Reworking a Minibinder against Dephospho-CoA Kinase

The target was dephospho-CoA kinase from Candidatus Vallotia tarda.

Target sequence: MTMFKVGLTGGIGSGKTTVANTFAAYGVPIVDTDLIAHRVTASGGTAMHSIREQFGSTFITTEGAMNRTKMRELVFNNAQAKQLLESILHPLIRIEMDREMQAISGPYVICVVPLLAEEGNWRKRVDRFLVVDCAVQTQVANVIRRNSFTCKQVQAIIASQATRQTRLAVADDILINEINRSLLPQIALLHQLYLYLARCSIPLQRRILSNV

Starting binder sequence: MESAIERAFRLANKVFESDDYDESFDALMDFAELFNENPGSFSPDQKALLGIIFTLLQRFFYRRFRR

The predicted pose of the binder on its target:
């Protein structure tokens, strides 16, 4: 199956969810790796046997799901634990992504990948990198509006992610989310581009659009 | 009167020519809006071309104002 794939990412508070929902409103299938990760670690999820074996029952909730808060704390402070968890999750996420891809039809798909710029090998797995970009102050404002975080807390989270410059450097396409300018015309235009690229799924389109 | 294509060309040139971030940014965003402002003015091939040009204009804009 060689469906045309667009990887969608952006920093915290950049508007990724709004963008994904807008593409979905055009009828574009969305495969969200965060939702898949949540599903495989939920009660009865395919990761749960291995998580119980490798981390023990203290990391399992009474409902049988992974204790996300406890696991997050462990892997933040322990690189070996992080590698172990990733070794369990990454193959299962890949299998589930492939299964979801086989079940969808249409010219192209949006794959939401929060760590697209940070994790290697995505360039081999998707055809276009789409980055939602906004200024740091816009990110901070959006997150504070939706959450109880302070400005300082949000800036610390932003600092833990790939830099804005790093994300923009890998982008094939950019959605510019700034105050007073709508994302909708930009998404509409990119949707037409992606329909065209999906029709012409040939290496030539990558070369032409990457040269500036 | 300026055709939709002529306006697209003028906006693209403004992105290239302007040394002012806001003026260039506004031209880039106005270019993106041509499709929605003129729904009957573009063939399917022209819409795809506008998408290609938009991506190229964005890369020029970011190189000029971000490097």
């Amino acid at each position: 199956m060689t469906m045309f794939k667009v990887g969608l990412t952006g920093g915290i508070g950049s508007g990724k969810t709004t963008v994904a929902n807008t593409f979905a409103a055009y009828g574009v299938p969305i495969v969200d790796t965060d939702l898949i990760a949540h599903r495989v670690t939920a009660s009865g999820g395919t990761a749960m046997h291995s998580i119980r074996e490798q981390f023990g029952s203290t990391f399992i909730t009474t409902e049988g799901a992974m204790n996300r808060t406890k696991m997050r704390e462990l892997v933040f402070n322990n690189a070996q634990a992080k590698q172990l968890l990733e070794s369990i999750l990454h193959p299962l996420i890949r299998i589930e992504m492939d299964r979801e891809m086989q079940a969808i039809s249409g010219p192209y798909v949006i794959c939401v990948v929060p760590l697209l710029a940070e994790e290697g090998n995505w360039r081999k797995r998707v055809d276009r990198f789409l980055v939602v970009d906004c200024a740091v102050q816009t990110q901070v404002a959006n997150v504070i509006r939706r959450n109880s975080f302070t400005c300082k807390q949000v800036q610390a989270i932003i600092a833990s992610q790939a830099t804005r410059q790093t994300r923009l450097a890998v982008a094939d396409d950019i959605l510019i989310n700034e105050i007073n300018r709508s994302l909708l015309p930009q998404i509409a235009l990119l949707h037409q581009l992606y329909l065209y690229l999906a029709r012409c799924s040939i290496p030539l389109q990558r070369r032409i659009l990457s040269n500036v | 009167m300026e055709s939709a294509i002529e306006r697209a060309f003028r906006l693209a040139n403004k992105v290239f020519e302007s040394d002012d971030y806001d003026e260039s940014f506004d031209a880039l965003m106005d270019f993106a809006e041509l499709f929605n402002e003129n729904p009957g003015s573009f063939s399917p091939d022209q819409k795809a071309l506008l998408g290609i040009i938009f991506t190229l204009l964005q890369r020029f804009f970011y190189r000029r104002f971000r490097r």

Everything said here about structure or binding came out of a computer model; none of it was measured in a laboratory.

The first mutant combined two replacements in the starting design, Asp26Glu and Leu56Asn. It was predicted to engage the target more strongly than the parent did. Position 26 lies on the binder's second helix, where Asp26 had formed a salt bridge with the target's Arg181; Glu26 kept that salt bridge. Position 56 lies on the third helix, where Leu56 had sat at the fringe of the interface near the target's Leu209 and Val212, and Asn56 sat just as loosely near Ser210. A polar side chain probably suits such an exposed edge, but the two changes were made together, so neither can claim the gain. Both were carried forward into the new parent.

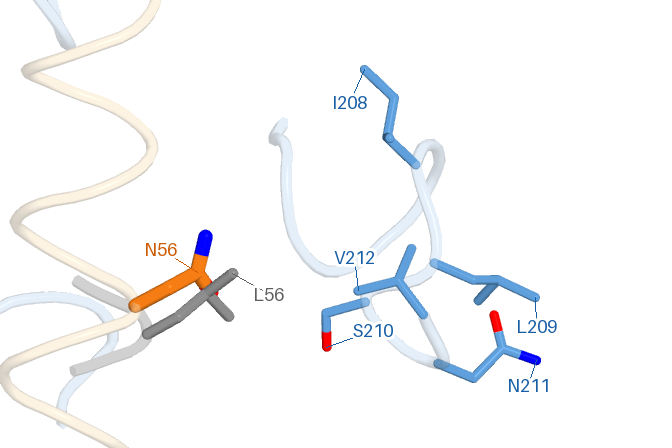
Leu56Asn near the target's Leu209, Ser210 and Val212, with the old side chain in gray, the new one in orange and the target's residues in blue. Each close-up shows one of several predicted models, with close polar atoms joined by dashes; the text counts only contacts that most of the models share.

The next mutant carried Phe54Leu, on the third helix. This replacement was predicted to weaken binding by a large margin, and the parent stayed as it was. Phe54 had pressed against the target's Gln186, Leu189 and Leu190. For Leu54 the model gave no reliable placement, so its new contacts can't be read. Leucine is also greasy, so the likely loss was the size and flat face of the aromatic ring.

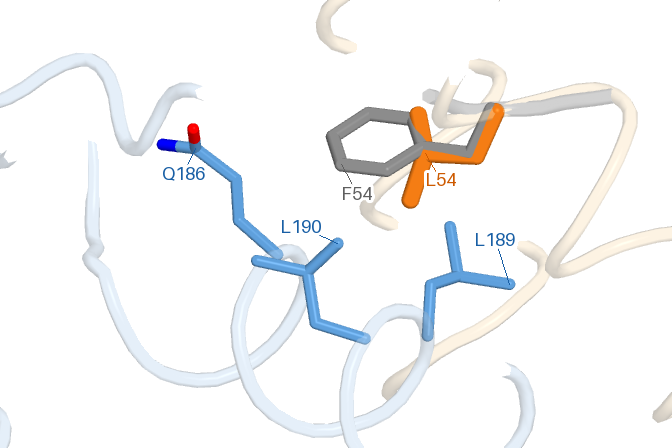
Phe54Leu, laid onto the earlier design's pose, beside the target's Gln186, Leu189 and Leu190.

Another mutant joined Phe25Glu on the second helix with Tyr62Ala on the third. For this pair, we'd expect binding to be far weaker than the parent's, and neither replacement was kept. Phe25 had lain against the target's Ile176, Glu178 and Arg181. Tyr62 had hydrogen-bonded to Asp133 and filled space beside Leu168, Ile174 and Ile176. The mutant's placement was unreliable, so its contacts are unknown. Losing two aromatic rings at once plausibly left the interface poorly filled, though the trial can't say which loss mattered more.

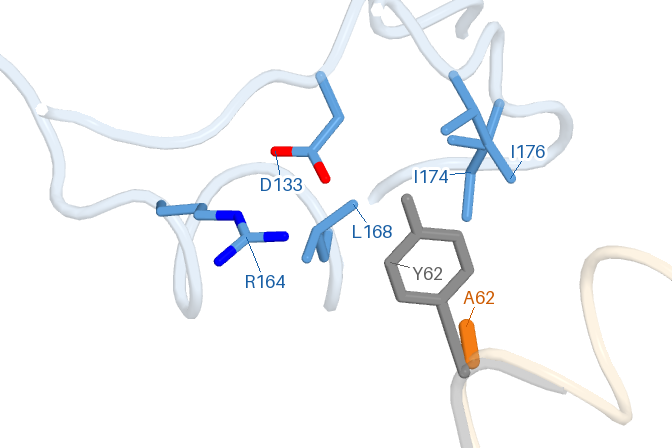
Tyr62Ala, laid onto the earlier design's pose, beside the target's Asp133, Leu168, Ile174 and Ile176.

Gly51Val came next, on the third helix. With this replacement, predicted binding decreased greatly relative to the parent, which was retained. Gly51 had only skirted the target's Leu189 and Leu193, and Val51 could not be placed with confidence. Glycine has no side chain, so the added bulk may have crowded a place where the helix ran close to the target.

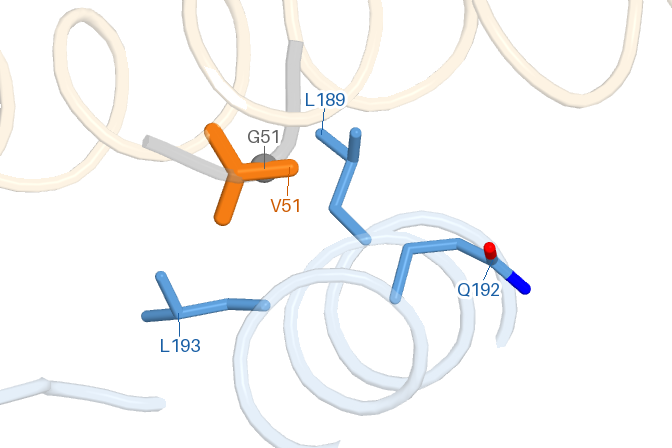
Gly51Val beside the target's Leu189, Gln192 and Leu193.

The following mutant carried Glu26Gln, returning to a position already changed once. After this replacement, the binder showed a predicted loss in affinity relative to the parent, so Glu26 stayed. Glu26 had held a salt bridge with the target's Arg181, whereas Gln26 made no lasting contact with the target. The two side chains are nearly the same size, so the missing negative charge is the likely reason.

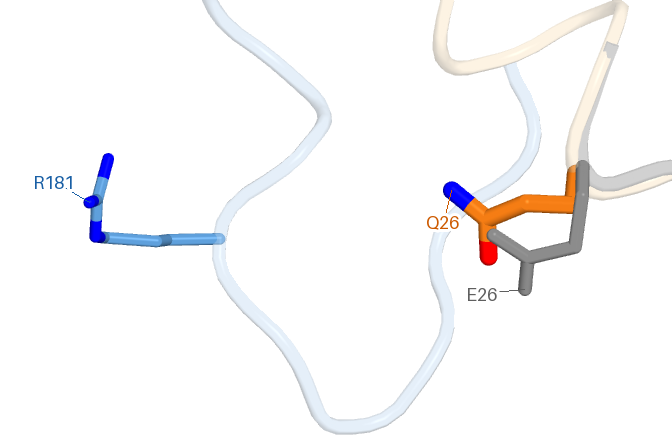
Glu26Gln facing the target's Arg181.

Gly51Ser and Phe54Ile were then tried together on the third helix. This mutant was predicted to engage the target far less strongly than the parent did, and both replacements were dropped. Gly51 had lain near the target's Leu189 and Leu193, and Phe54 against Gln186, Leu189 and Leu190. Neither new side chain had a trustworthy position. The result can't be divided between them, but it agrees with the earlier losses when each position was changed alone: added bulk at 51 and a missing ring at 54 are both plausible causes.

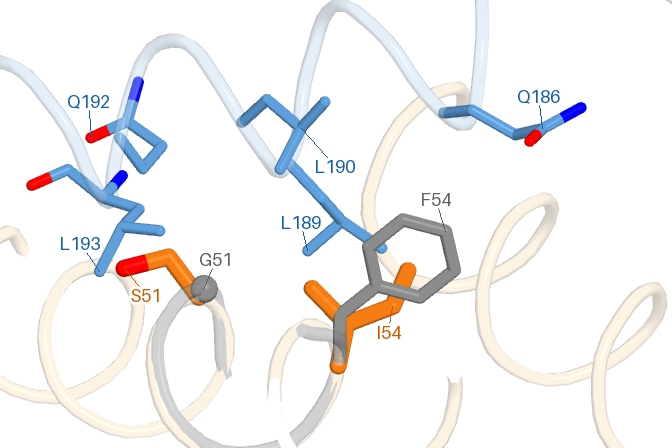
Gly51Ser and Phe54Ile, laid onto the earlier design's pose, beside the target's Gln186, Leu189, Leu190 and Leu193.

Phe35Tyr was a single replacement on the second helix. It was predicted to weaken binding by a large margin, leaving the parent unchanged. Phe35 had rested against the target's Ala188, Leu189 and Gln192, and Tyr35 touched the same three residues. The contacts therefore don't explain so large a drop. One possibility is that the added hydroxyl was poorly suited to a mostly greasy surface.

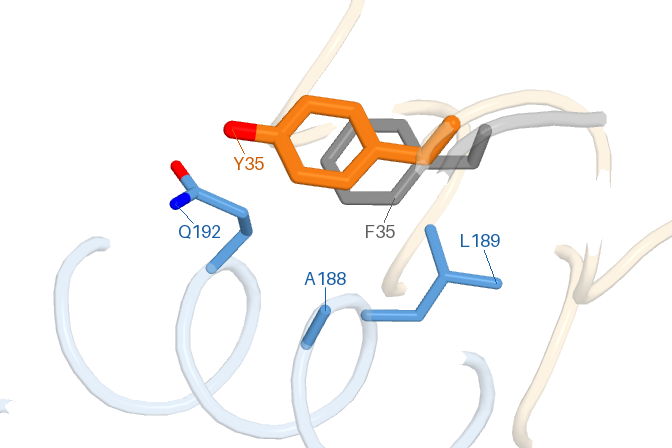
Phe35Tyr beside the target's Ala188, Leu189 and Gln192.

Met29Phe was also made on the second helix. For this mutant, we'd expect binding to be stronger than the parent's, and the replacement was carried forward. Met29 had lain against the target's Arg181 and Gln186. Phe29 kept both neighbors and added Ile176, although the binder's Ala32 lost its contact with Gln186. The broad, greasy ring probably covered this patch better than methionine's thin, flexible chain.

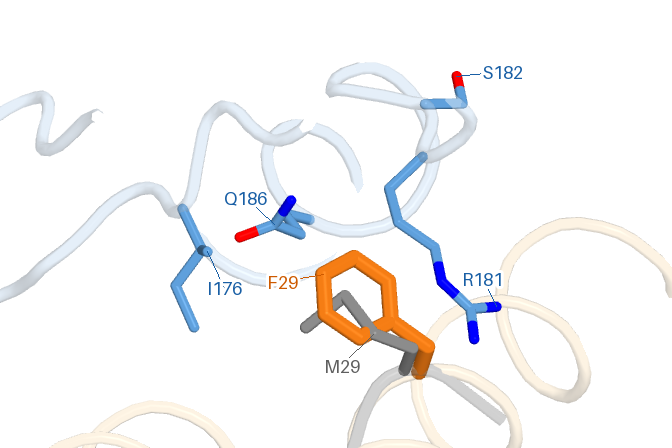
Met29Phe beside the target's Ile176, Arg181 and Gln186.

In the new parent, Phe25Arg was tried. With this replacement, predicted binding stayed about level with the parent's, so Phe25 was kept. Phe25 had touched the target's Ile176, Glu178 and Arg181. Arg25 instead formed a salt bridge with Glu178, but it also brought its positive charge close to that of Arg181. Attraction to one neighbor and repulsion from the other may have roughly cancelled, leaving nothing extra to show for the lost ring.

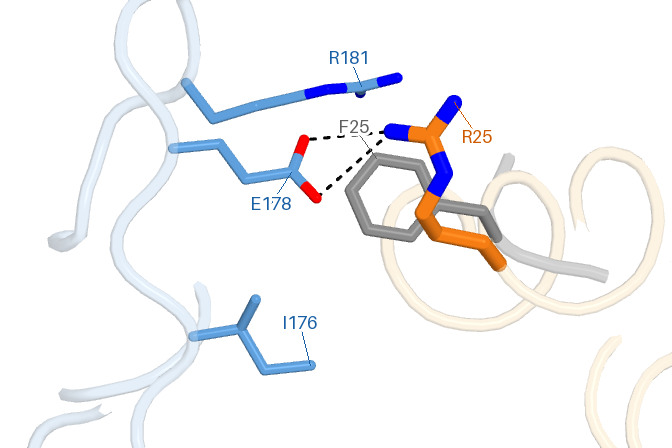
Phe25Arg beside the target's Ile176, Glu178 and Arg181.

The next mutant paired Arg7Lys on the first helix with Tyr21Arg on the second. After these replacements, the binder showed predicted parity in affinity with the parent, and neither was adopted. Position 7 had no lasting contact with the target before or after. Tyr21 had only grazed the target's Glu178, and Arg21 made no steady contact at all. With so little at stake at either position, a flat result is unsurprising.

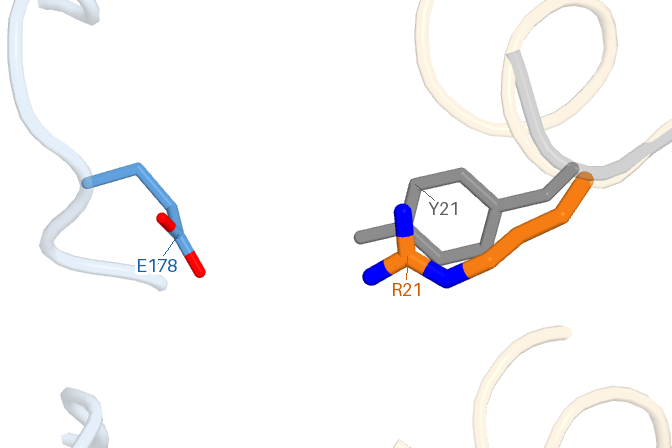
Tyr21Arg near the target's Glu178.

Lys47Arg changed one positively charged residue for another on the third helix. This mutant was predicted to engage the target about as strongly as the parent did, and Lys47 was retained. Lys47 had lain along the target's Gln192, and Arg47 did the same. Charge and contact were both preserved, which probably accounts for the small effect.

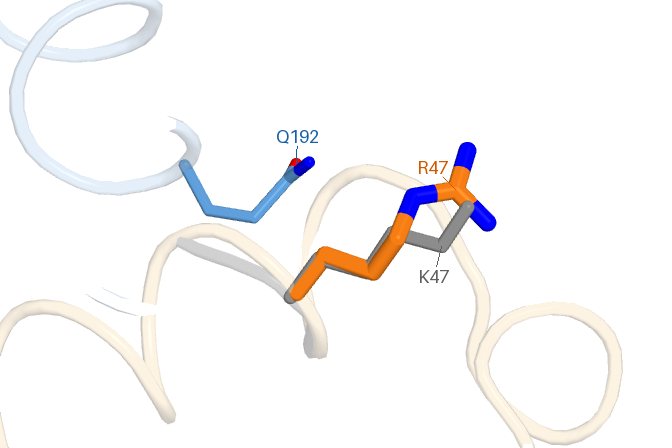
Lys47Arg beside the target's Gln192.

Phe54Tyr tested position 54 once more, this time keeping the aromatic ring. The replacement was predicted to weaken binding, and Phe54 stayed. Tyr54 still lay against the target's Gln186 and Leu189 and gained a hydrogen bond to Gln186, but it lost the contact Phe54 had made with Leu190. The new hydrogen bond apparently didn't repay the cost of placing a polar group among leucines.

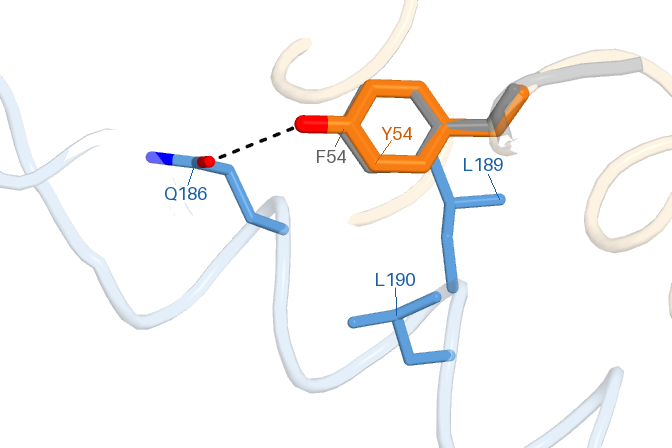
Phe54Tyr beside the target's Gln186, Leu189 and Leu190.

Phe35Trp put a larger aromatic residue on the second helix. For this mutant, we'd expect binding to be far weaker than the parent's, so it was not kept. Trp35 still touched the target's Ala188 and Gln192 but lost Leu189. Elsewhere, the binder's Phe25 lost Arg181 and its Phe54 lost Leu190, while Leu50 picked up Leu189. The bigger ring system was probably too large for the space and disturbed its surroundings.

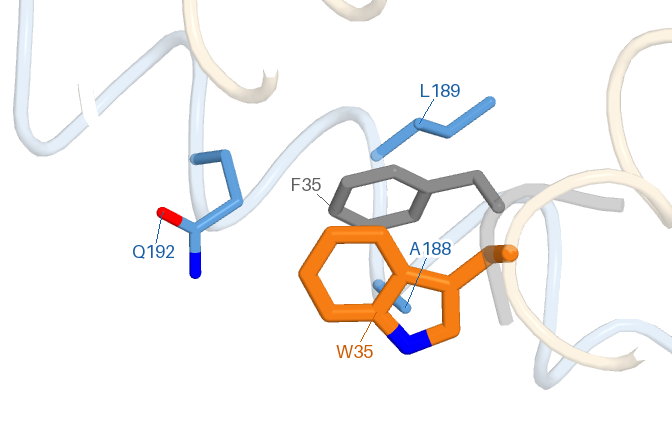
Phe35Trp beside the target's Ala188, Leu189 and Gln192.

Phe35Tyr then returned, joined by Thr55Ser on the third helix. With this pair, predicted binding decreased relative to the parent, and neither replacement was kept. Tyr35 held all of Phe35's contacts and added a hydrogen bond to the target's Gln192. Thr55 had hydrogen-bonded to Asp173 and to the backbone of Asp172 while touching Leu193; Ser55 kept only the bond to Asp173. Serine's lack of a methyl group may have mattered, but Phe35Tyr had already fared badly alone, so the share due to Thr55Ser is unknown.

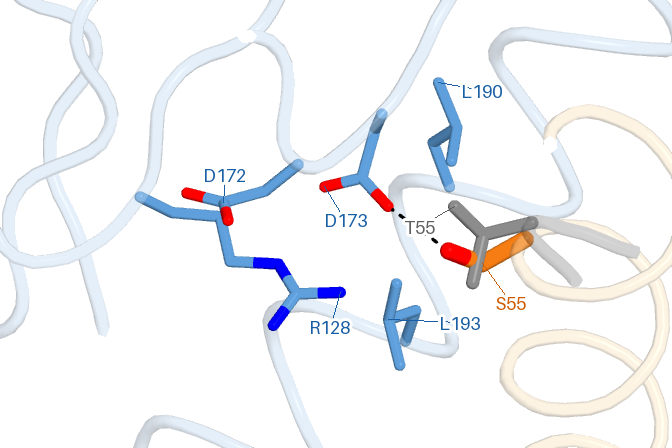
Thr55Ser beside the target's Asp172, Asp173 and Leu193.

Ala8Leu changed a residue on the first helix. After this replacement, the binder showed predicted parity in affinity with the parent, which was left unaltered. Neither Ala8 nor Leu8 had a steady contact with the target. A few contacts shifted elsewhere, including the loss of Phe54's contact with Leu190, but without a clear effect on the prediction. The position's distance from the target probably explains why.

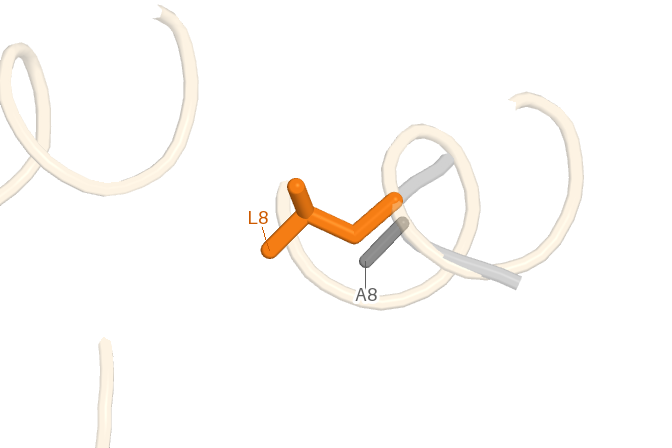
Ala8Leu on the binder's first helix, with no target residue close enough to be drawn.

That was the last mutant. The best design overall was the parent that came out of the Met29Phe trial, carrying Asp26Glu, Met29Phe and Leu56Asn. It was predicted to bind far more strongly than the starting design.

Final binder sequence: MESAIERAFRLANKVFESDDYDESFEALFDFAELFNENPGSFSPDQKALLGIIFTNLQRFFYRRFRR

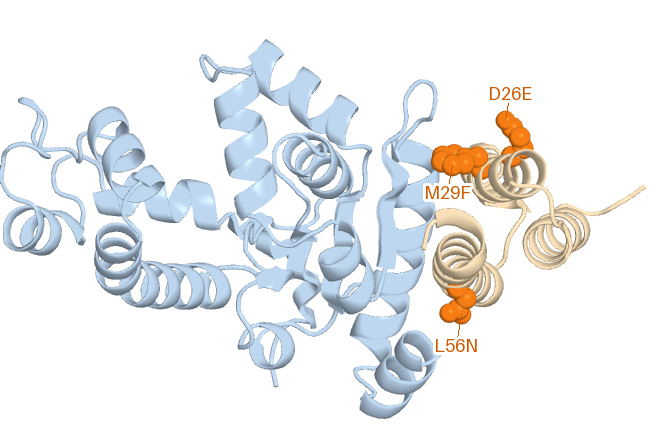
The whole final complex, with the target in pale blue, the binder in pale orange and the side chains that differ from the start as orange spheres.

Taken together, the predictions favor a binder that meets this target with its second and third helices. Phenylalanine is the best choice seen at positions 35 and 54, which face the target's Ala188, Leu189, Leu190, Gln186 and Gln192. Tyrosine lost at both, tryptophan lost at 35, and leucine lost at 54. Phenylalanine is also favored over methionine at 29, beside Ile176, Arg181 and Gln186. Position 26 wants a negative charge facing Arg181; whether glutamate beats aspartate there remains open, because that change came with Leu56Asn.

Position 51 is best left as glycine, since valine was costly and serine failed in company with Phe54Ile. Tyr62 and Thr55 are worth keeping for their contacts with Asp133, Asp172 and Asp173, though neither was tested alone. Gln58 and Arg59 also hydrogen-bond to the target's backbone in the final model, but were never replaced. Position 25 tolerated arginine, while glutamate was tried only alongside Tyr62Ala. Positions 7, 8, 21 and 47 offered little to gain from the changes tried. The things to avoid are added bulk at 51, polar groups on the rings at 35 and 54, and loss of the charge at 26.